Student: The target is a minor capsid protein from Sporolactobacillus, or possibly one domain of it: MLIQPIPPILLPNMVQYVAYTGSERYDDTWDDTNPVTIVHVRVDDSSQIKFSNKAETTDFTSMLYIDTKTSNEVISGVERDLSIVPKQKDHIVFNDLTYQIDKVIVLQTDRGVHHYECQLNRV

The starting binder is a nanobody: EVQLVESGGGLVQPGGSLRLSCAASGRTDSIKYLGWFRQAPGKGRELVASIKRRSGETYYPDSVEGRFTISRDNAKRMVYLQMNSLRAEDTAVYYCAAAAPTPSGQSELYWGQGTQVTVSS

Where does it sit?

Tutor: Mainly on a proline-rich, largely hydrophobic stretch of the target, from Gln4 to Met14. Numbering runs sequentially along each chain, without an antibody scheme. All structures and outcomes here are computed predictions, with no binding measurements behind them.

Student: Does the S50F+S104T candidate weaken or strengthen the association?

Tutor: It is predicted to weaken it greatly. The binder's Ser50, in CDR2, rests against target Ile9, while Ser104 in CDR3 grazes target Met14. With both replaced, no reliable pose emerges. Phenylalanine may be too large beside Ile9.

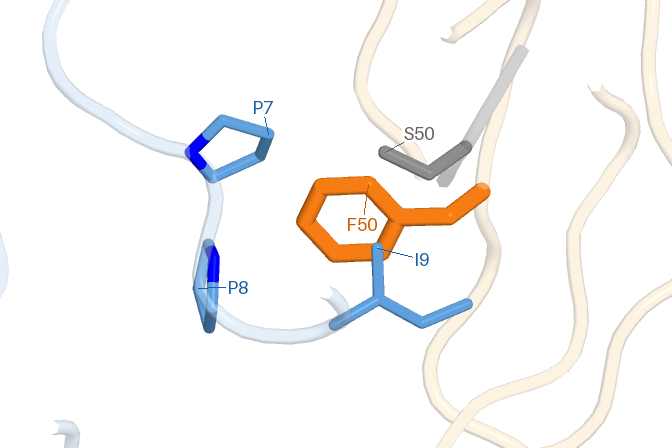
S50F, with the old side chain gray, the new one orange and target Pro7, Pro8 and Ile9 blue. Only one of the repeated predictions is pictured each time, with dashes for its possible hydrogen bonds; only those that persist from model to model count as bonds in the text.

Student: Could G35R+L109Y weaken the interaction?

Tutor: Yes, a large loss is expected. Gly35 in CDR1 and Leu109 in CDR3 both lie by target Ile9, and the candidate has no convincing placement. A long, charged arginine may suit that hydrophobic spot poorly, though either replacement could be responsible.

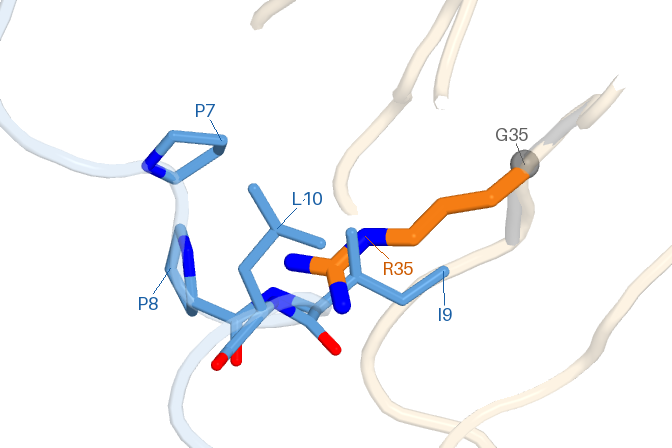
G35R laid onto the earlier design's pose, with target Pro7 to Leu10.

Student: Does P101L+S107Y retain less affinity than the best design so far?

Tutor: Yes, far less is predicted. In CDR3, Pro101 makes no lasting contact, but Ser107 lies against target Pro12 and shares a backbone hydrogen bond with it. The new pose is uncertain, perhaps because removing proline or adding a ring reshapes the loop.

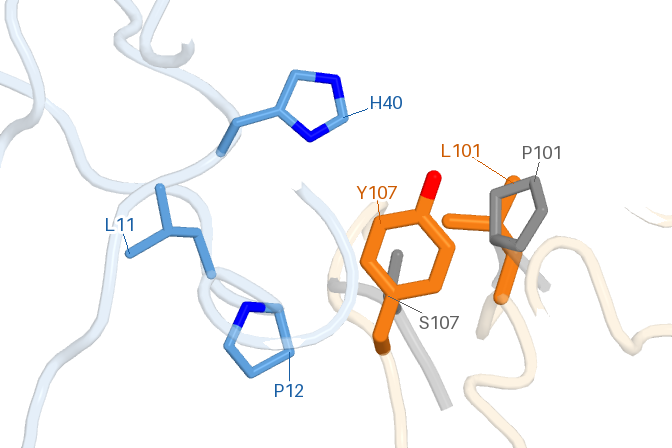
S107Y and P101L, with target Leu11, Pro12 and His40.

Student: Tell me plainly whether Y33H+Q106K helps or harms binding.

Tutor: It harms predicted binding severely. Tyr33 in CDR1 covers target Pro8 and Ile9, and Gln106 in CDR3 hydrogen-bonds to target Asn13 and the Met14 backbone. The candidate does not dock reliably. Histidine offers less surface, and lysine cannot accept hydrogen bonds as glutamine can, so both may contribute.

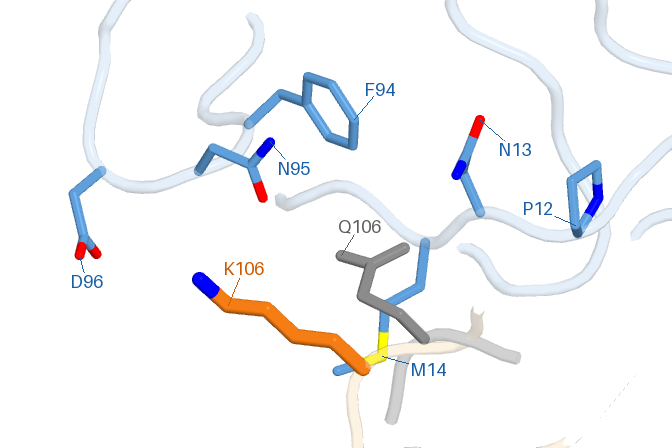
Q106K, with target Asn13, Met14, Phe94 and Asn95.

Student: Does Y33H+G105K weaken or strengthen the association?

Tutor: It weakens it in the model. The binder's His33 still meets target Pro8 and Ile9. Its Lys105 leans on target Met14, which glycine only grazed, but its Gln106 stops packing there. That new contact may simply displace an old one.

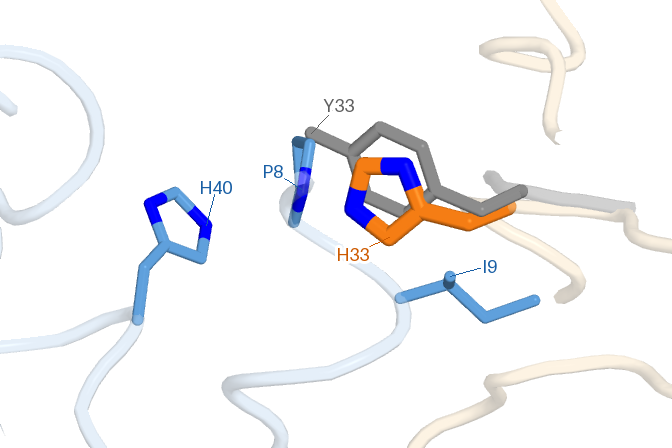
Y33H, with target Pro8, Ile9 and His40.

Student: Could L34F+S107L weaken the interaction?

Tutor: Unlikely; it is predicted to strengthen it, and this becomes the best design so far. Binder position 34 still only brushes target Ile9, and binder Leu107 keeps serine's backbone bond and packing with target Pro12. Leucine may suit the nonpolar proline ring better, but the unchanged contacts do not explain the gain.

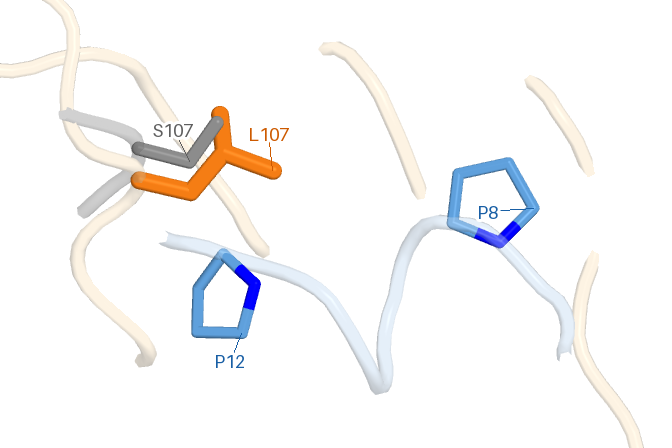
S107L, with target Pro8 and Pro12.

Student: Does adding Y59R+S104K leave less affinity than that design has?

Tutor: Yes, much less is expected. Tyr59 in CDR2 lies against target Gln4 and Pro7, whereas arginine hardly reaches Gln4 and Pro5. Binder Lys104 stays at the fringe of target Met14, and binder Ser50 loses its packing on target Ile9. Losing the aromatic ring is a plausible cause.

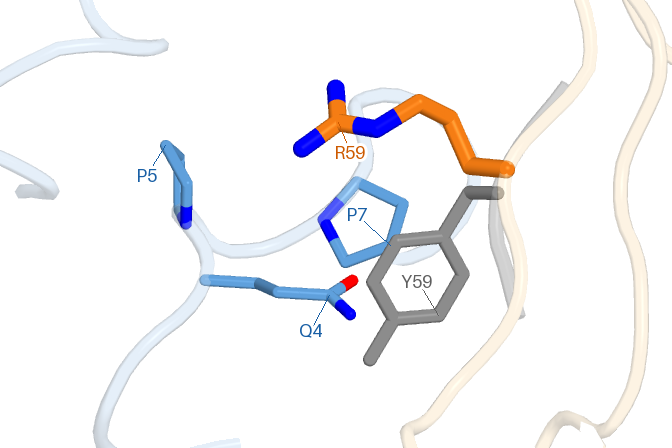
Y59R, with target Gln4, Pro5 and Pro7.

Student: Does Y33L+L107F help or harm, plainly put?

Tutor: It harms modelled binding badly, leaving no dependable pose. Binder Tyr33 loses the ring that covers target Pro8 and Ile9, while binder position 107 gains one beside target Pro12. Both newcomers are hydrophobic, which suggests that shape matters too.

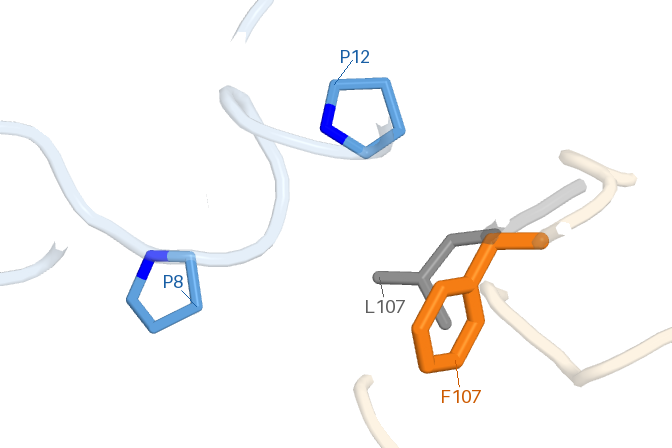
L107F laid onto the earlier design's pose, with target Pro8 and Pro12.

Student: Is the association weaker or stronger with G35S+L109M?

Tutor: Far weaker, by prediction. Binder Gly35 skims target Ile9 and binder Leu109 presses against it, but the candidate's contacts are uncertain. Position 35 may lack room even for serine, or flexible methionine may pack less well.

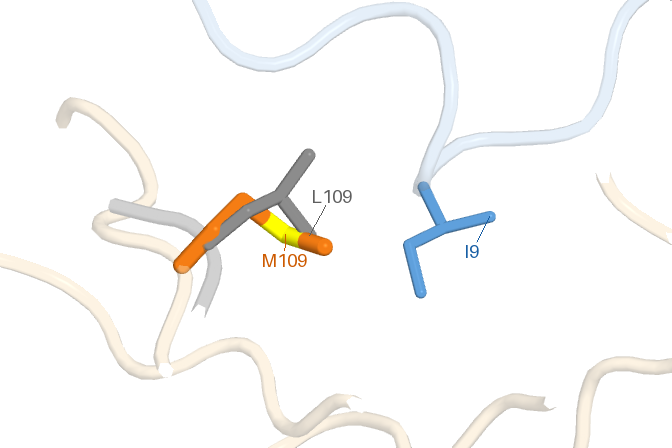
L109M, with target Ile9.

Student: Could S50L+Y59F weaken the interaction?

Tutor: Yes, it is expected to weaken it sharply, with no trustworthy pose. Binder Phe59 retains a ring that could meet target Gln4 and Pro7, so suspicion falls on binder position 50, where added bulk may again crowd target Ile9.

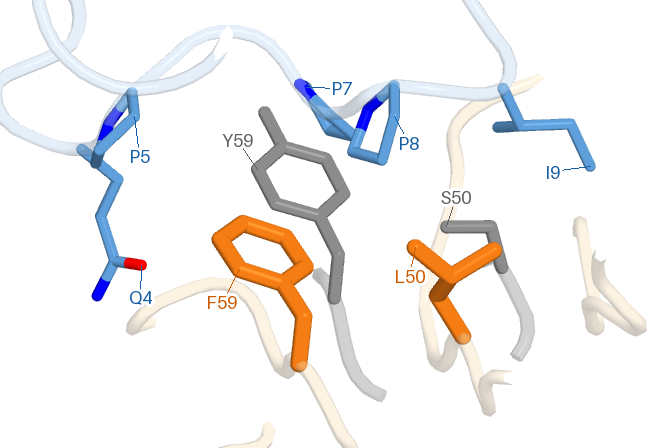
Y59F and S50L, with target Gln4, Pro7 and Ile9.

Student: Does G105R+L109Y retain less affinity than the best design so far?

Tutor: No, it is predicted to hold more, and both replacements carry forward. Where glycine hardly made contact, binder Arg105 lies along target Met14, Val39 and Val74 and hydrogen-bonds to the Gly77 backbone. Binder Tyr109 keeps leucine's packing on target Ile9, adding a hydrogen bond to its backbone and contact with target Pro12. Binder Leu47 loses its packing on target Pro7.

Both new side chains combine nonpolar surface with a polar tip, and either may drive the gain. Since L109Y is accommodated here, G35R looks the likelier culprit in their earlier pairing.

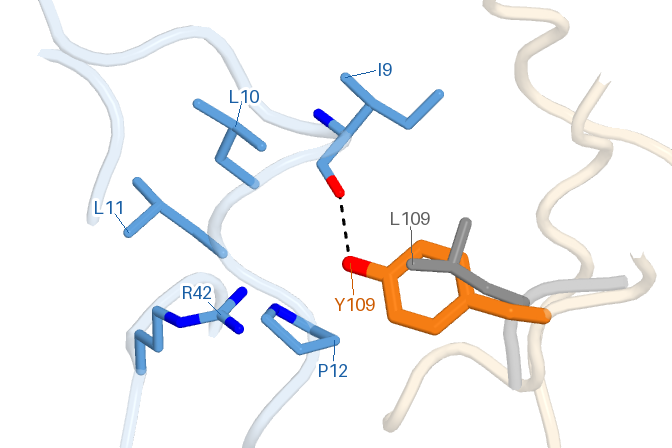
L109Y, with target Ile9, Pro12 and Arg42.

Student: Tell me whether Y59Q+S104Y helps or harms.

Tutor: It does great harm to predicted binding. Binder Gln59 keeps target Pro7 but loses Gln4, and binder Tyr104 gives up the faint touch on target Met14. The binder's Leu47 and Ala99 gain packing on target Pro7 and Ile9 respectively, but its Gln106 loses hydrogen bonds to target Asn13, Met14 and Asn95, probably a poor trade.

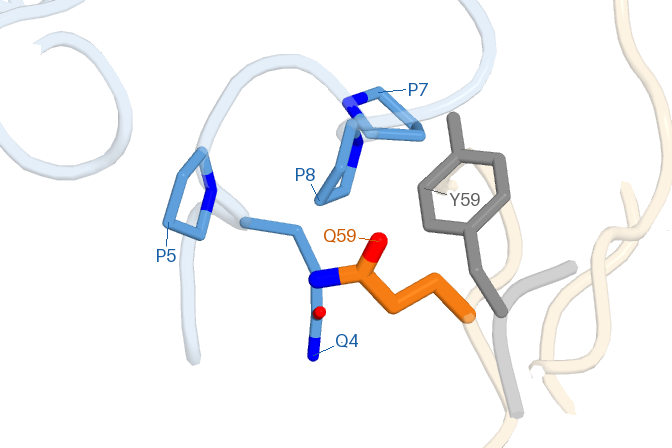
Y59Q, with target Gln4, Pro5, Pro7 and Pro8.

Student: Does K32T+S50T weaken or strengthen the association?

Tutor: It weakens the modelled association greatly, and the placement becomes unreliable. Binder Lys32 only skims target His40, whereas binder Ser50 sits against target Ile9. Even threonine's extra methyl may be too much there, although its effect is not isolated.

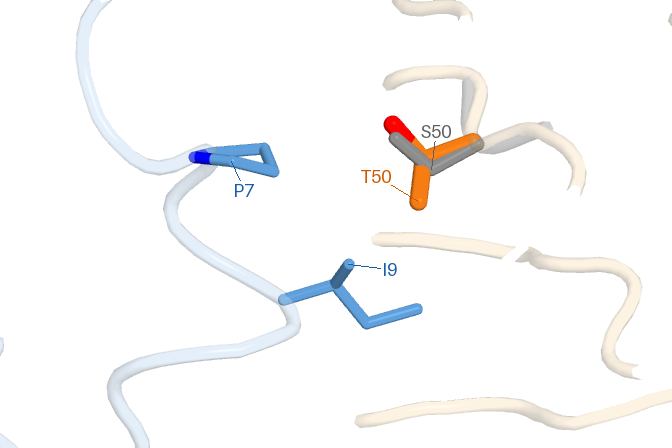
S50T laid onto the earlier design's pose, with target Pro7 and Ile9.

Student: Could Y33K+Y59F weaken the interaction?

Tutor: Yes, a steep loss is predicted, with no settled pose. Binder position 59 sheds only a hydroxyl, but position 33 trades its ring for a charged chain beside the target's nonpolar Pro8 and Ile9, which seems more disruptive.

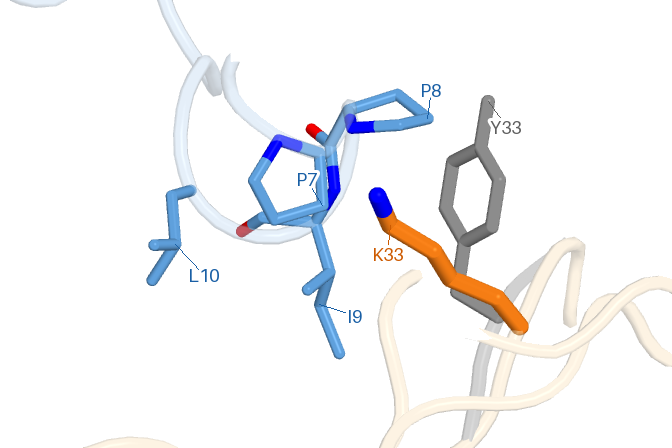
Y33K laid onto the earlier design's pose, with target Pro7 to Leu10.

Student: Does Y59K+L107M retain less affinity?

Tutor: Yes, far less in the prediction, and its contacts cannot be assigned. The binder's Tyr59 and Leu107 rest on target Pro7 and Pro12 respectively. More flexible chains may fit those rigid rings less well.

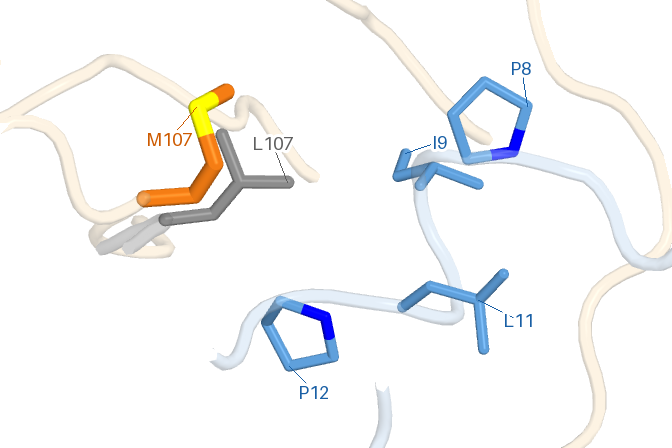
L107M laid onto the earlier design's pose, with target Pro8, Ile9, Leu11 and Pro12.

Student: Plainly, does F34E+Y59F help or harm?

Tutor: Neither, really; predicted binding is about the same, so the best design so far stays. Binder Phe59 meets target Gln4 and Pro7 as tyrosine does, suggesting the hydroxyl is dispensable. Binder Glu34, like phenylalanine, scarcely contacts target Ile9. The binder's Lys52 gains packing on target Pro8, while its Ser50 loses that on Ile9.

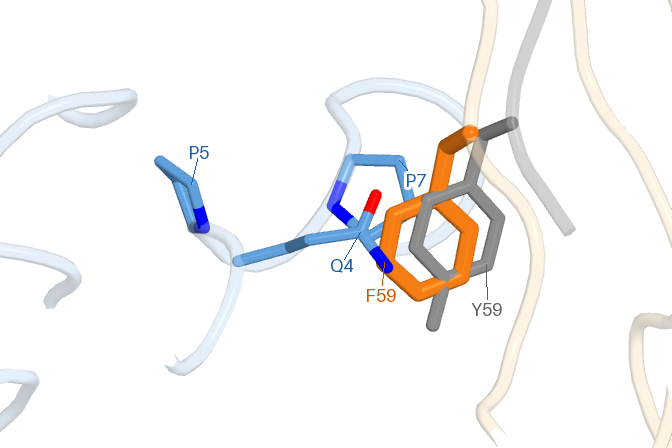
Y59F, with target Gln4, Pro5 and Pro7.

Student: Does Y59R+A99L weaken or strengthen the association?

Tutor: It is computed to weaken it. Binder Arg59 keeps target Pro7 and hydrogen-bonds to Gln4 and the Pro5 backbone. Binder Leu99 packs against target Ile9 and Pro12, where alanine only grazed Ile9. The binder's Leu47 also regains target Pro7, and its Tyr109 bonds to target Arg42. However, binder Arg105 loses target Val39, and binder Gln106 loses its Met14 packing and Asn95 bond. Those losses may outweigh the additions.

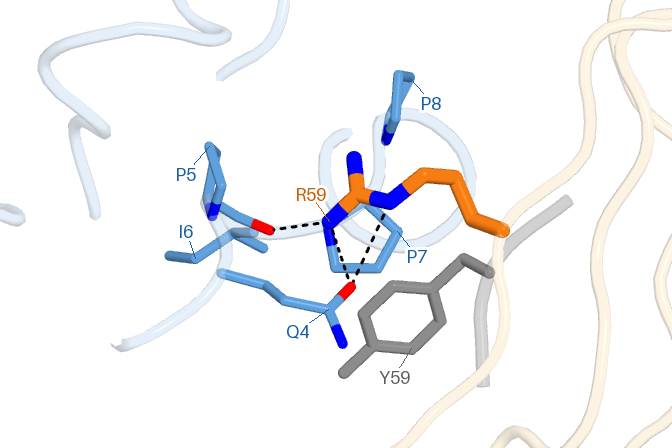
Y59R, with target Gln4 to Pro8.

Student: Could F34L+L107Y weaken the interaction?

Tutor: Yes, the expected loss is large. Binder Leu34 remains marginal at target Ile9, and binder Tyr107 preserves the contacts with target Pro12. Yet binder Arg105 loses target Val39, and binder Gln106 loses its packing and hydrogen bond with target Met14. A ring at 107 may displace its loop neighbours.

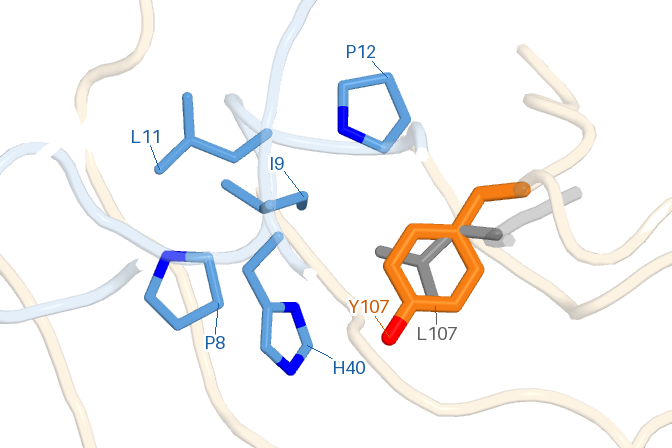
L107Y, with target Pro8, Pro12 and His40.

Student: Which design comes out best overall?

Tutor: The one carrying L34F+G105R+S107L+L109Y, predicted to bind far better than the start: EVQLVESGGGLVQPGGSLRLSCAASGRTDSIKYFGWFRQAPGKGRELVASIKRRSGETYYPDSVEGRFTISRDNAKRMVYLQMNSLRAEDTAVYYCAAAAPTPSRQLEYYWGQGTQVTVSS

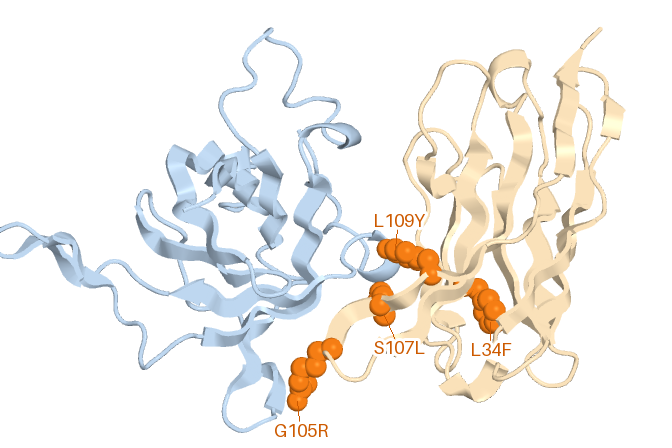
The final complex, with the target pale blue, the binder pale orange and side chains that differ from the start as orange spheres.

Student: What does this target want from a binder?

Tutor: The predictions favor close packing around target Pro8, Ile9 and Leu10, supplied by the binder's Tyr33, Phe37, Leu47 and small Ser50, plus an aromatic ring at binder position 59 against target Gln4 and Pro7. In CDR3, they favor a long Arg105 reaching target Val39 and Val74, a hydrogen-bonding Gln106 at target Asn13 and Met14, an aliphatic Leu107 on target Pro12, and Tyr109 bonding to the target's Ile9 backbone.

They disfavor candidates that enlarge binder positions 35 or 50, replace Tyr33, remove the ring at 59, put one at 107, or disturb Gln106's contacts. Because the replacements come in pairs, each single-position preference remains an inference.